User: The target is tetratricopeptide repeat protein 26 from Lepisosteidae.

Target sequence: MNQKARLAWELYLKMETSSESFSLLQLIANDCYKMGQFYYSAKAFDVLERLDPSPEYWEGKRGACVGIFQLILAGREPRETLREVLPLLRNTGNPQVEYIIRALRKWAKDNRVSL

Starting binder: MSAAEELKEELKSAGLDKALEIFEKYEERLKNAKSYEELRKIFNELLKSYVEYEEDPEAYVRGILSFLFFGFPLFGEFMRRNR

Computed backbone of the complex, before any changes:
């Protein structure tokens, strides 16, 4: 159930960049993570990381992206969501991404999913 | 329940014995870390050890994703305890 998360994200997109929009991003990133709304959490952490490069925002983005993968493995999230998630991870040279991509490729091959 | 206890329960329930063994090997160092940088270093050592130790491809996928998912709440708990 992500209607509140979607509405908060849409509000953010309409706002001009400011301290208020940054605070809304932090709220979206963290509260969506706690609620299991990992798609919006990942998108918010991605923007936060670009606005203020911090290891904490990367770790939040990584965790949220992995949360999406776990939902897909459980059949609770459409596999098509991977197309929006993988680009969020590709812009880093972090070795943890290599572990994630390797795991996803093994899963995709075994389940006949095109990445 | 702490993030560490949640992770161990998930690993046990999923039958991820090698992942659990690796986590238990590093758990005390993670709990006793004094900085965010030390936590990251220990966590990266844990991941490298697991990658080298896990031989089952299906277990590898689930174990890596479990570690990387729980890494964020584990670090969050550390940050709250220290500030």
């Amino acid at each position: 159930m992500n209607q509140k998360a979607r509405l908060a994200w849409e509000l953010y997109l309409k706002m001009e960049t400011s301290s208020e929009s940054f605070s809304l991003l932090q709220l979206i990133a963290n509260d969506c993570y706690k609620m299991g709304q990992f798609y919006y959490s990942a998108k918010a952490f991605d923007v936060l990381e670009r606005l203020d490069p911090s290891p904490e925002y990367w770790e939040g983005k990584r965790g949220a992206c992995v949360g999406i993968f776990q939902l897909i493995l459980a059949g609770r999230e459409p596999r098509e969501t991977l197309r929006e998630v993988l680009p969020l991870l590709r812009n880093t040279g972090n070795p943890q991404v290599e572990y994630i991509i390797r795991a996803l490729r093994k899963w995709a091959k075994d389940n006949r999913v095109s990445l | 329940m702490s993030a560490a206890e949640e992770l161990k329960e998930e690993l046990k329930s999923a039958g991820l014995d090698k992942a659990l063994e690796i986590f238990e090997k590093y758990e005390e160092r993670l709990k006793n870390a004094k900085s965010y940088e030390e936590l990251r270093k220990i966590f990266n050592e844990l991941l490298k050890s697991y990658v080298e130790y896990e031989e089952d491809p299906e277990a590898y996928v689930r174990g890596i994703l479990s570690f990387l998912f729980f890494g964020f709440p584990l670090f969050g708990e550390f940050m709250r305890r220290n500030r």

All structures and binding effects here are computed predictions, not measurements.

What does L to E at binder position 65 do?

Advisor: The starting binder cannot be docked with confidence, so L65, in helix 4, has no known partners. The mutant ranks worse. Its placement is also uncertain, leaving no contacts to explain why.

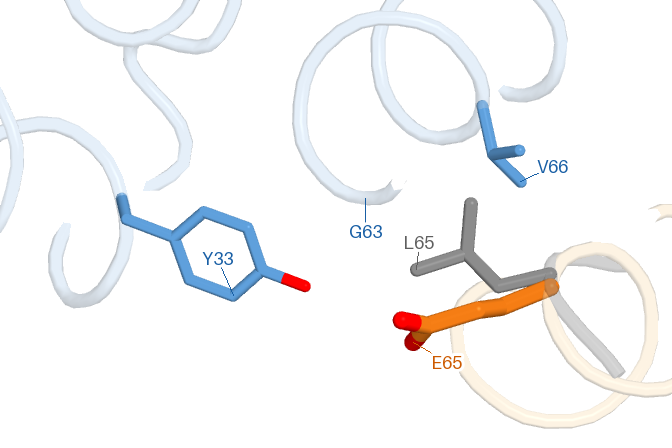
L to E at position 65 near target Y33, G63 and V66, with the old binder overlaid on the new pose (old side chain gray, new orange, target blue). Dashes in these pictures mark polar contacts in a single prediction; the discussion ignores those that don't recur across predictions.

User: What about K to W at position 48 with I to Q at position 64?

Advisor: Neither K48, in helix 3, nor I64, in helix 4, has reliable contacts. The pair is expected to reduce affinity. With the binder still unplaced, neither mutation can be singled out, and the starting sequence remains the parent.

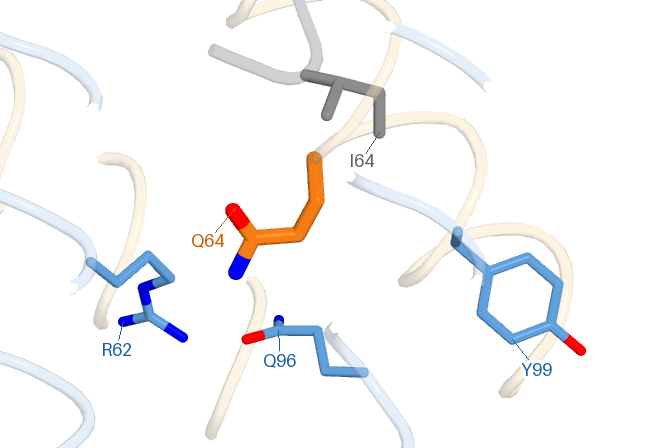
I to Q at position 64, with target R62, Q96 and Y99.

User: And F to Y at position 69?

Advisor: F69, in helix 4, likewise has no established partners. This mutant ranks far better and becomes the parent. The binder now has a defined placement, with Y69 resting against target Y33, F38 and G67 and making a backbone hydrogen bond with Y33. The added hydroxyl may suit a partly polar setting while the ring supplies packing.

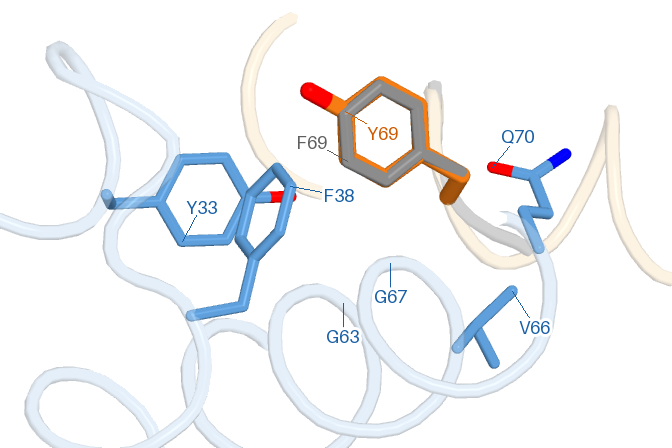
F to Y at position 69, with target Y33, F38 and G67.

User: How does F to L at position 72 fare?

Advisor: F72, in helix 4, lies against target Y33, F45, E59 and G60. Leucine is predicted to be highly damaging, and the docking becomes unreliable. A shorter, branched side chain may be unable to reach across this patch.

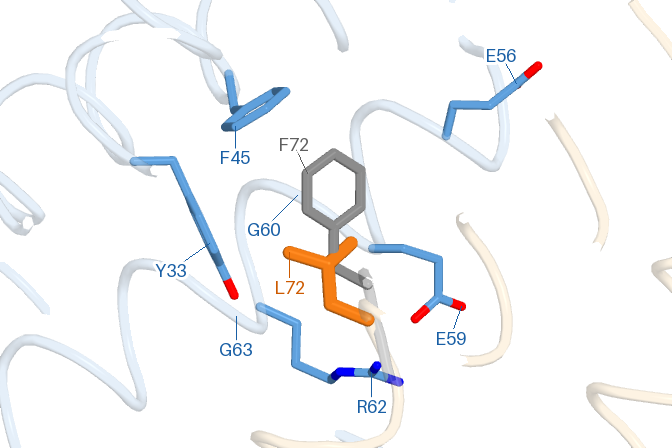
F to L at position 72, with target Y33, F45, E59 and G60.

User: What about E to D at position 10 plus L to I at position 68?

Advisor: E10, in helix 1, only grazes target Q70. L68, in helix 4, nestles against target R62, Q96 and I100, with a backbone hydrogen bond to R62. The mutant ranks far worse and has no dependable placement. Isoleucine's branching near the backbone could spoil the fit, though the two mutations are not separated.

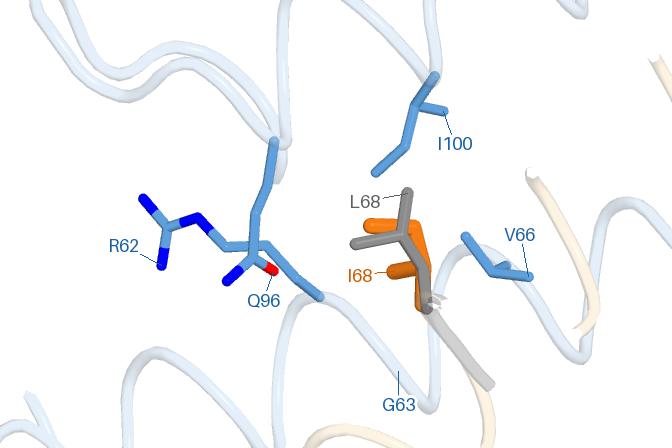
L to I at position 68, with target R62, Q96 and I100.

User: Suppose V to A at position 61 comes with F to R at position 72?

Advisor: V61, in helix 4, touches target A103 and K106, while F72 covers target Y33, F45, E59 and G60. Together the mutations are expected to enhance affinity, and both enter the parent. A61 keeps A103, and R72 lies on G60 and hydrogen-bonds to target N30. Binder Y69 gains target G63 but loses its packing and hydrogen bond with Y33. Arginine's reach and polar tip may help, but the credit belongs to the pair.

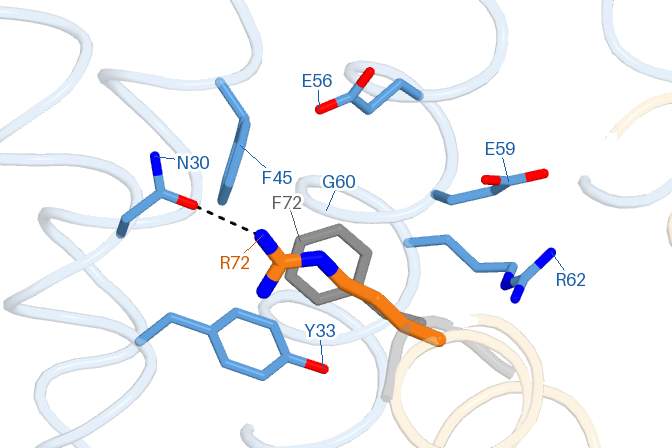
F to R at position 72, with target N30, Y33 and G60.

User: What if Y goes back to F at position 69?

Advisor: Y69 now sits against target F38, G63 and G67. The reversal ranks far worse, and the binder's placement becomes doubtful again. The hydroxyl evidently matters to the prediction, but the contacts don't show why, since the parent's Y69 makes no hydrogen bond to the target.

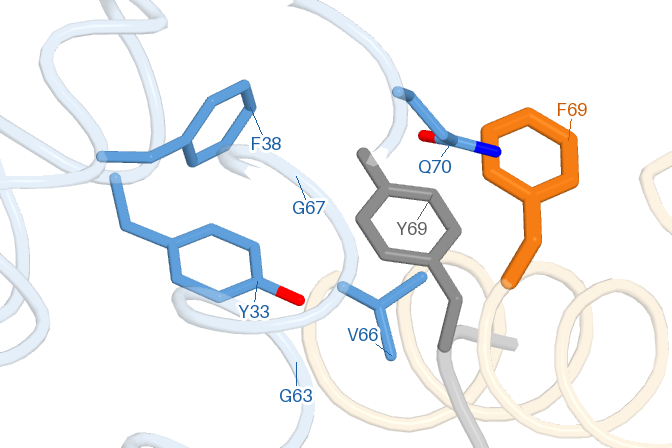
Y to F at position 69, with target F38, G63 and G67.

User: How about P to S at position 57 with A to V at position 61?

Advisor: In helix 4, P57 leans on target K106 and A61 on target A103. A large drop in affinity is predicted. S57 only brushes K106, while V61 retains A103. Binder Y36 picks up target P55 and E59, and Y69 regains target Y33. However, binder R40 loses target P55, L65 loses target A103, and Y60 loses its hydrogen bond to target Y99. Either mutation might unsettle the helix's seating.

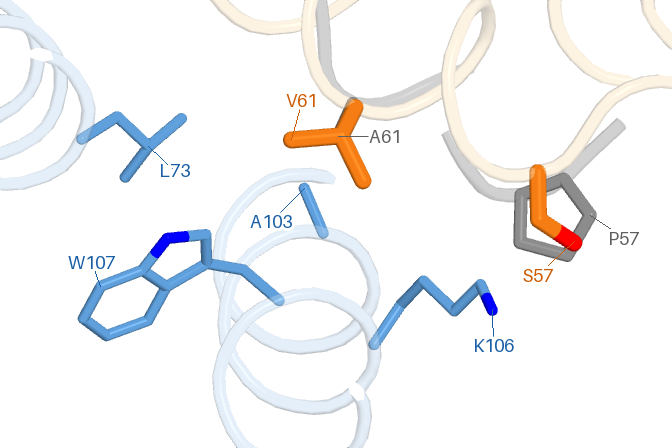
P to S at position 57 and A to V at position 61, with target A103 and K106.

User: And N to A at position 44, also with A to V at position 61?

Advisor: N44, in helix 3, hydrogen-bonds to target Q96, and A61 meets target A103. This combination ranks far worse, with no trustworthy docking. The missing amide, the added bulk or both could be responsible.

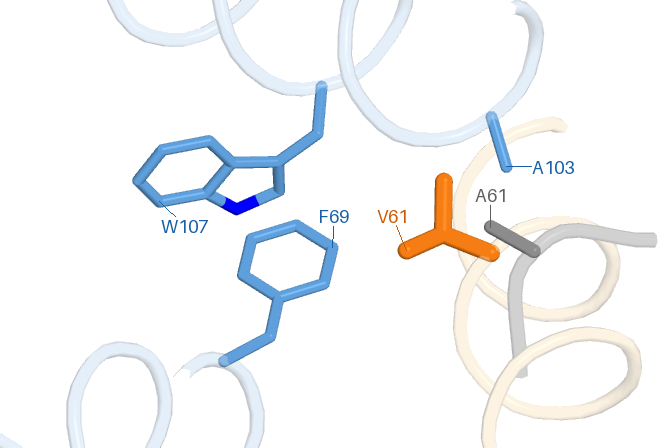
A to V at position 61, with target F69, A103 and W107.

User: What follows from R to D at position 40 and Y to K at position 60?

Advisor: R40, in helix 3, lies against target P55 and E59, forming a salt bridge with E59. Y60, in helix 4, rests on target R102 and A103 and hydrogen-bonds to the backbone of target Y99. The pair is predicted to be severely damaging, leaving the placement uncertain. Either could be at fault, as each would bring like charges together: D40 near E59, and K60 near R102.

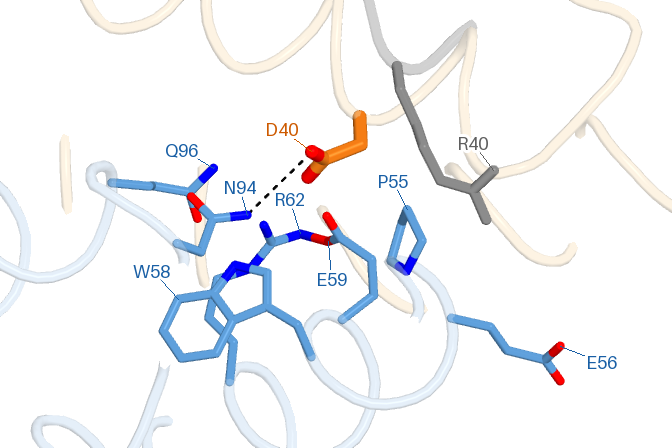
R to D at position 40, with target P55, E56 and E59.

User: What about G to A at position 71 with F to I at position 75?

Advisor: In helix 4, G71 skims target R62 and F75 presses on target E59. Affinity is expected to fall sharply. The binder shifts, and neither new residue holds a consistent contact. Some contacts appear, including a hydrogen bond from binder Y36 to E59, but P57 leaves target K106, and Y60 and I64 lose their interactions with target Y99. The extra methyl or the lost ring may dislodge the helix.

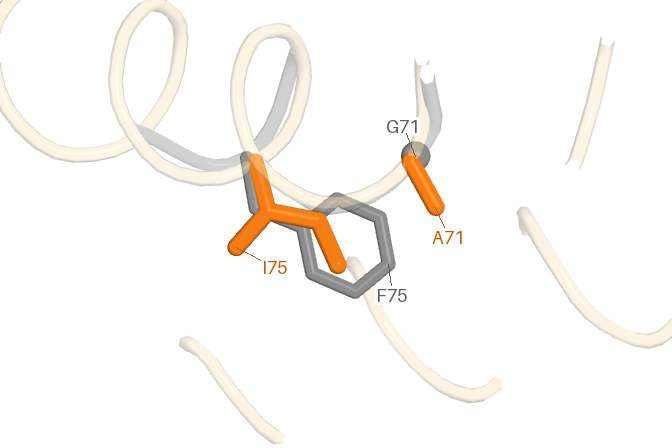
G to A at position 71 and F to I at position 75, with the old binder overlaid on the new pose and no target residue close enough to draw.

User: How does Y to A at position 60 do?

Advisor: Y60 contacts target R102, A103 and the Y99 backbone. The mutant ranks far worse and cannot be placed reliably. Alanine, like lysine, lacks the ring and hydroxyl, suggesting that tyrosine's packing and hydrogen bonding help anchor the binder.

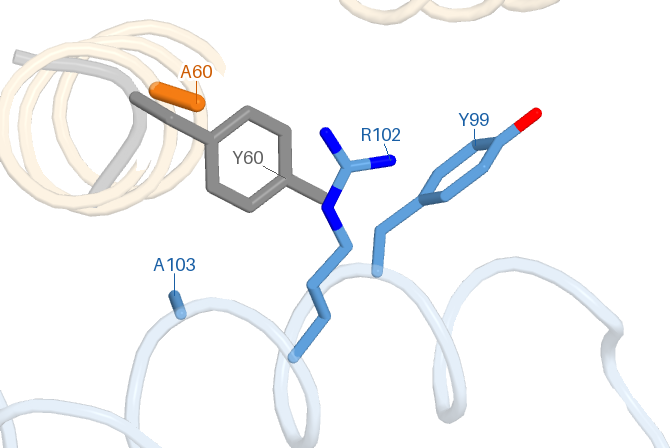
Y to A at position 60, overlaid on the parent's pose, with target Y99, R102 and A103.

User: And I to T at position 64?

Advisor: I64 sits against the ring of target Y99. Threonine is predicted to be strongly damaging. The binder moves, and T64 meets target A103 instead. Binder R40 loses target P55 and its salt bridge to target E59, and L47 leaves target Q96. A smaller, polar side chain probably supports the Y99 ring poorly.

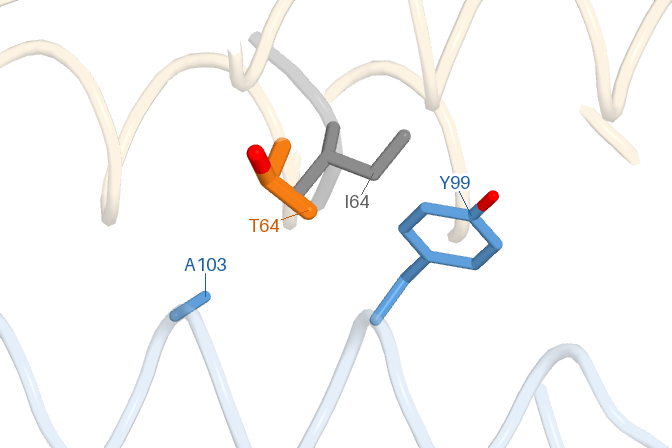
I to T at position 64, with target Y99 and A103.

User: What does N to A at position 44 do alone?

Advisor: N44 supplies the hydrogen bond to target Q96. Its replacement is expected to reduce affinity greatly, and no reliable placement remains. That bond probably helps position helix 3, and its loss could account for the earlier result with valine at 61.

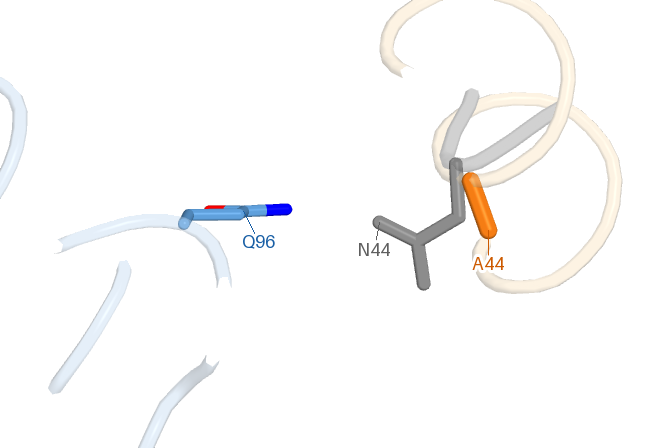
N to A at position 44, overlaid on the parent's pose, with target Q96.

User: And P to S at position 57 alone?

Advisor: P57 rests on target K106. The mutant ranks far worse. S57 still meets K106 and binder L65 gains target F69, so the contacts offer little explanation. Proline's rigidity may shape this end of helix 4. Since this mutation is also harmful alone, neither earlier pair establishes what valine at 61 does.

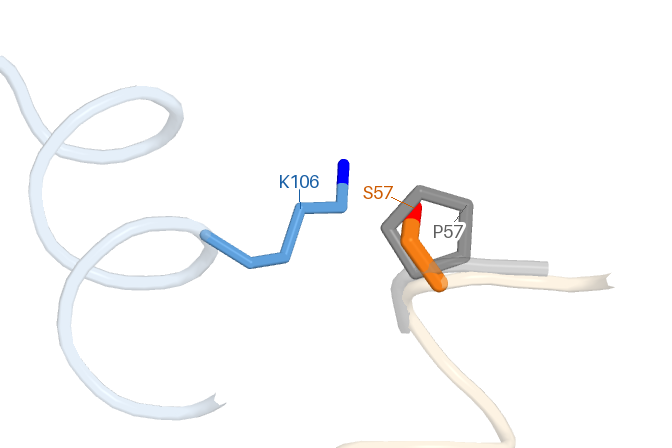
P to S at position 57, with target K106.

User: What about A to W at position 61?

Advisor: A61 lies against target A103. Tryptophan is predicted to be very damaging, and the docking turns uncertain. Its large ring system probably cannot fit where the two helices meet.

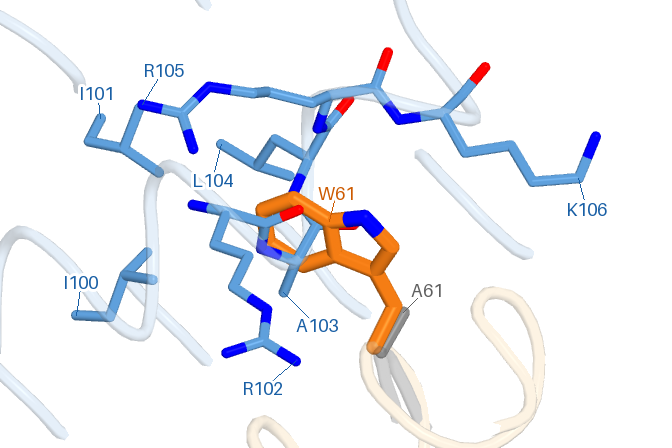
A to W at position 61, overlaid on the parent's pose, with target I100, A103 and K106.

User: Which design ranks best overall, and what does this target want?

Advisor: The best carries F to Y at position 69, V to A at position 61 and F to R at position 72. It ranks far better than the start, with a confidently predicted interface.

Final binder: MSAAEELKEELKSAGLDKALEIFEKYEERLKNAKSYEELRKIFNELLKSYVEYEEDPEAYARGILSFLYFGRPLFGEFMRRNR

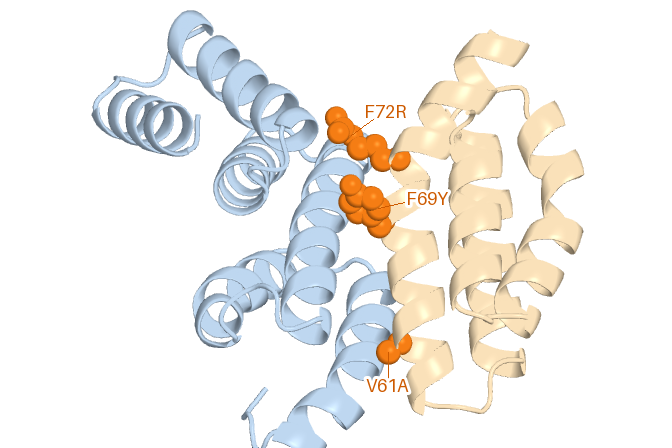
The final complex, with the target pale blue, the binder pale orange and side chains that differ from the start as orange spheres.

The predictions favor an interface carried by binder helix 4, supported by helix 3. Single mutations argue for tyrosine at 69 against target F38, tyrosine at 60 by the target Y99 backbone, hydrophobic isoleucine at 64 on Y99, proline at 57 by target K106, and asparagine's amide at 44 for target Q96.

A small residue at 61 and a long arginine at 72, reaching target N30, are favored as a pair. Support for positively charged R40 opposite target E59, and for binder L68, G71 and F75, comes only from paired mutations. Binder L47, V51 and L65 add nonpolar packing in the model.

The predictions disfavor removing the hydroxyl at 69, trimming 44 or 60 to alanine, serine at 57, tryptophan at 61, a polar residue at 64 and leucine at 72. Placing like charges opposite target E59 or R102 also looks risky.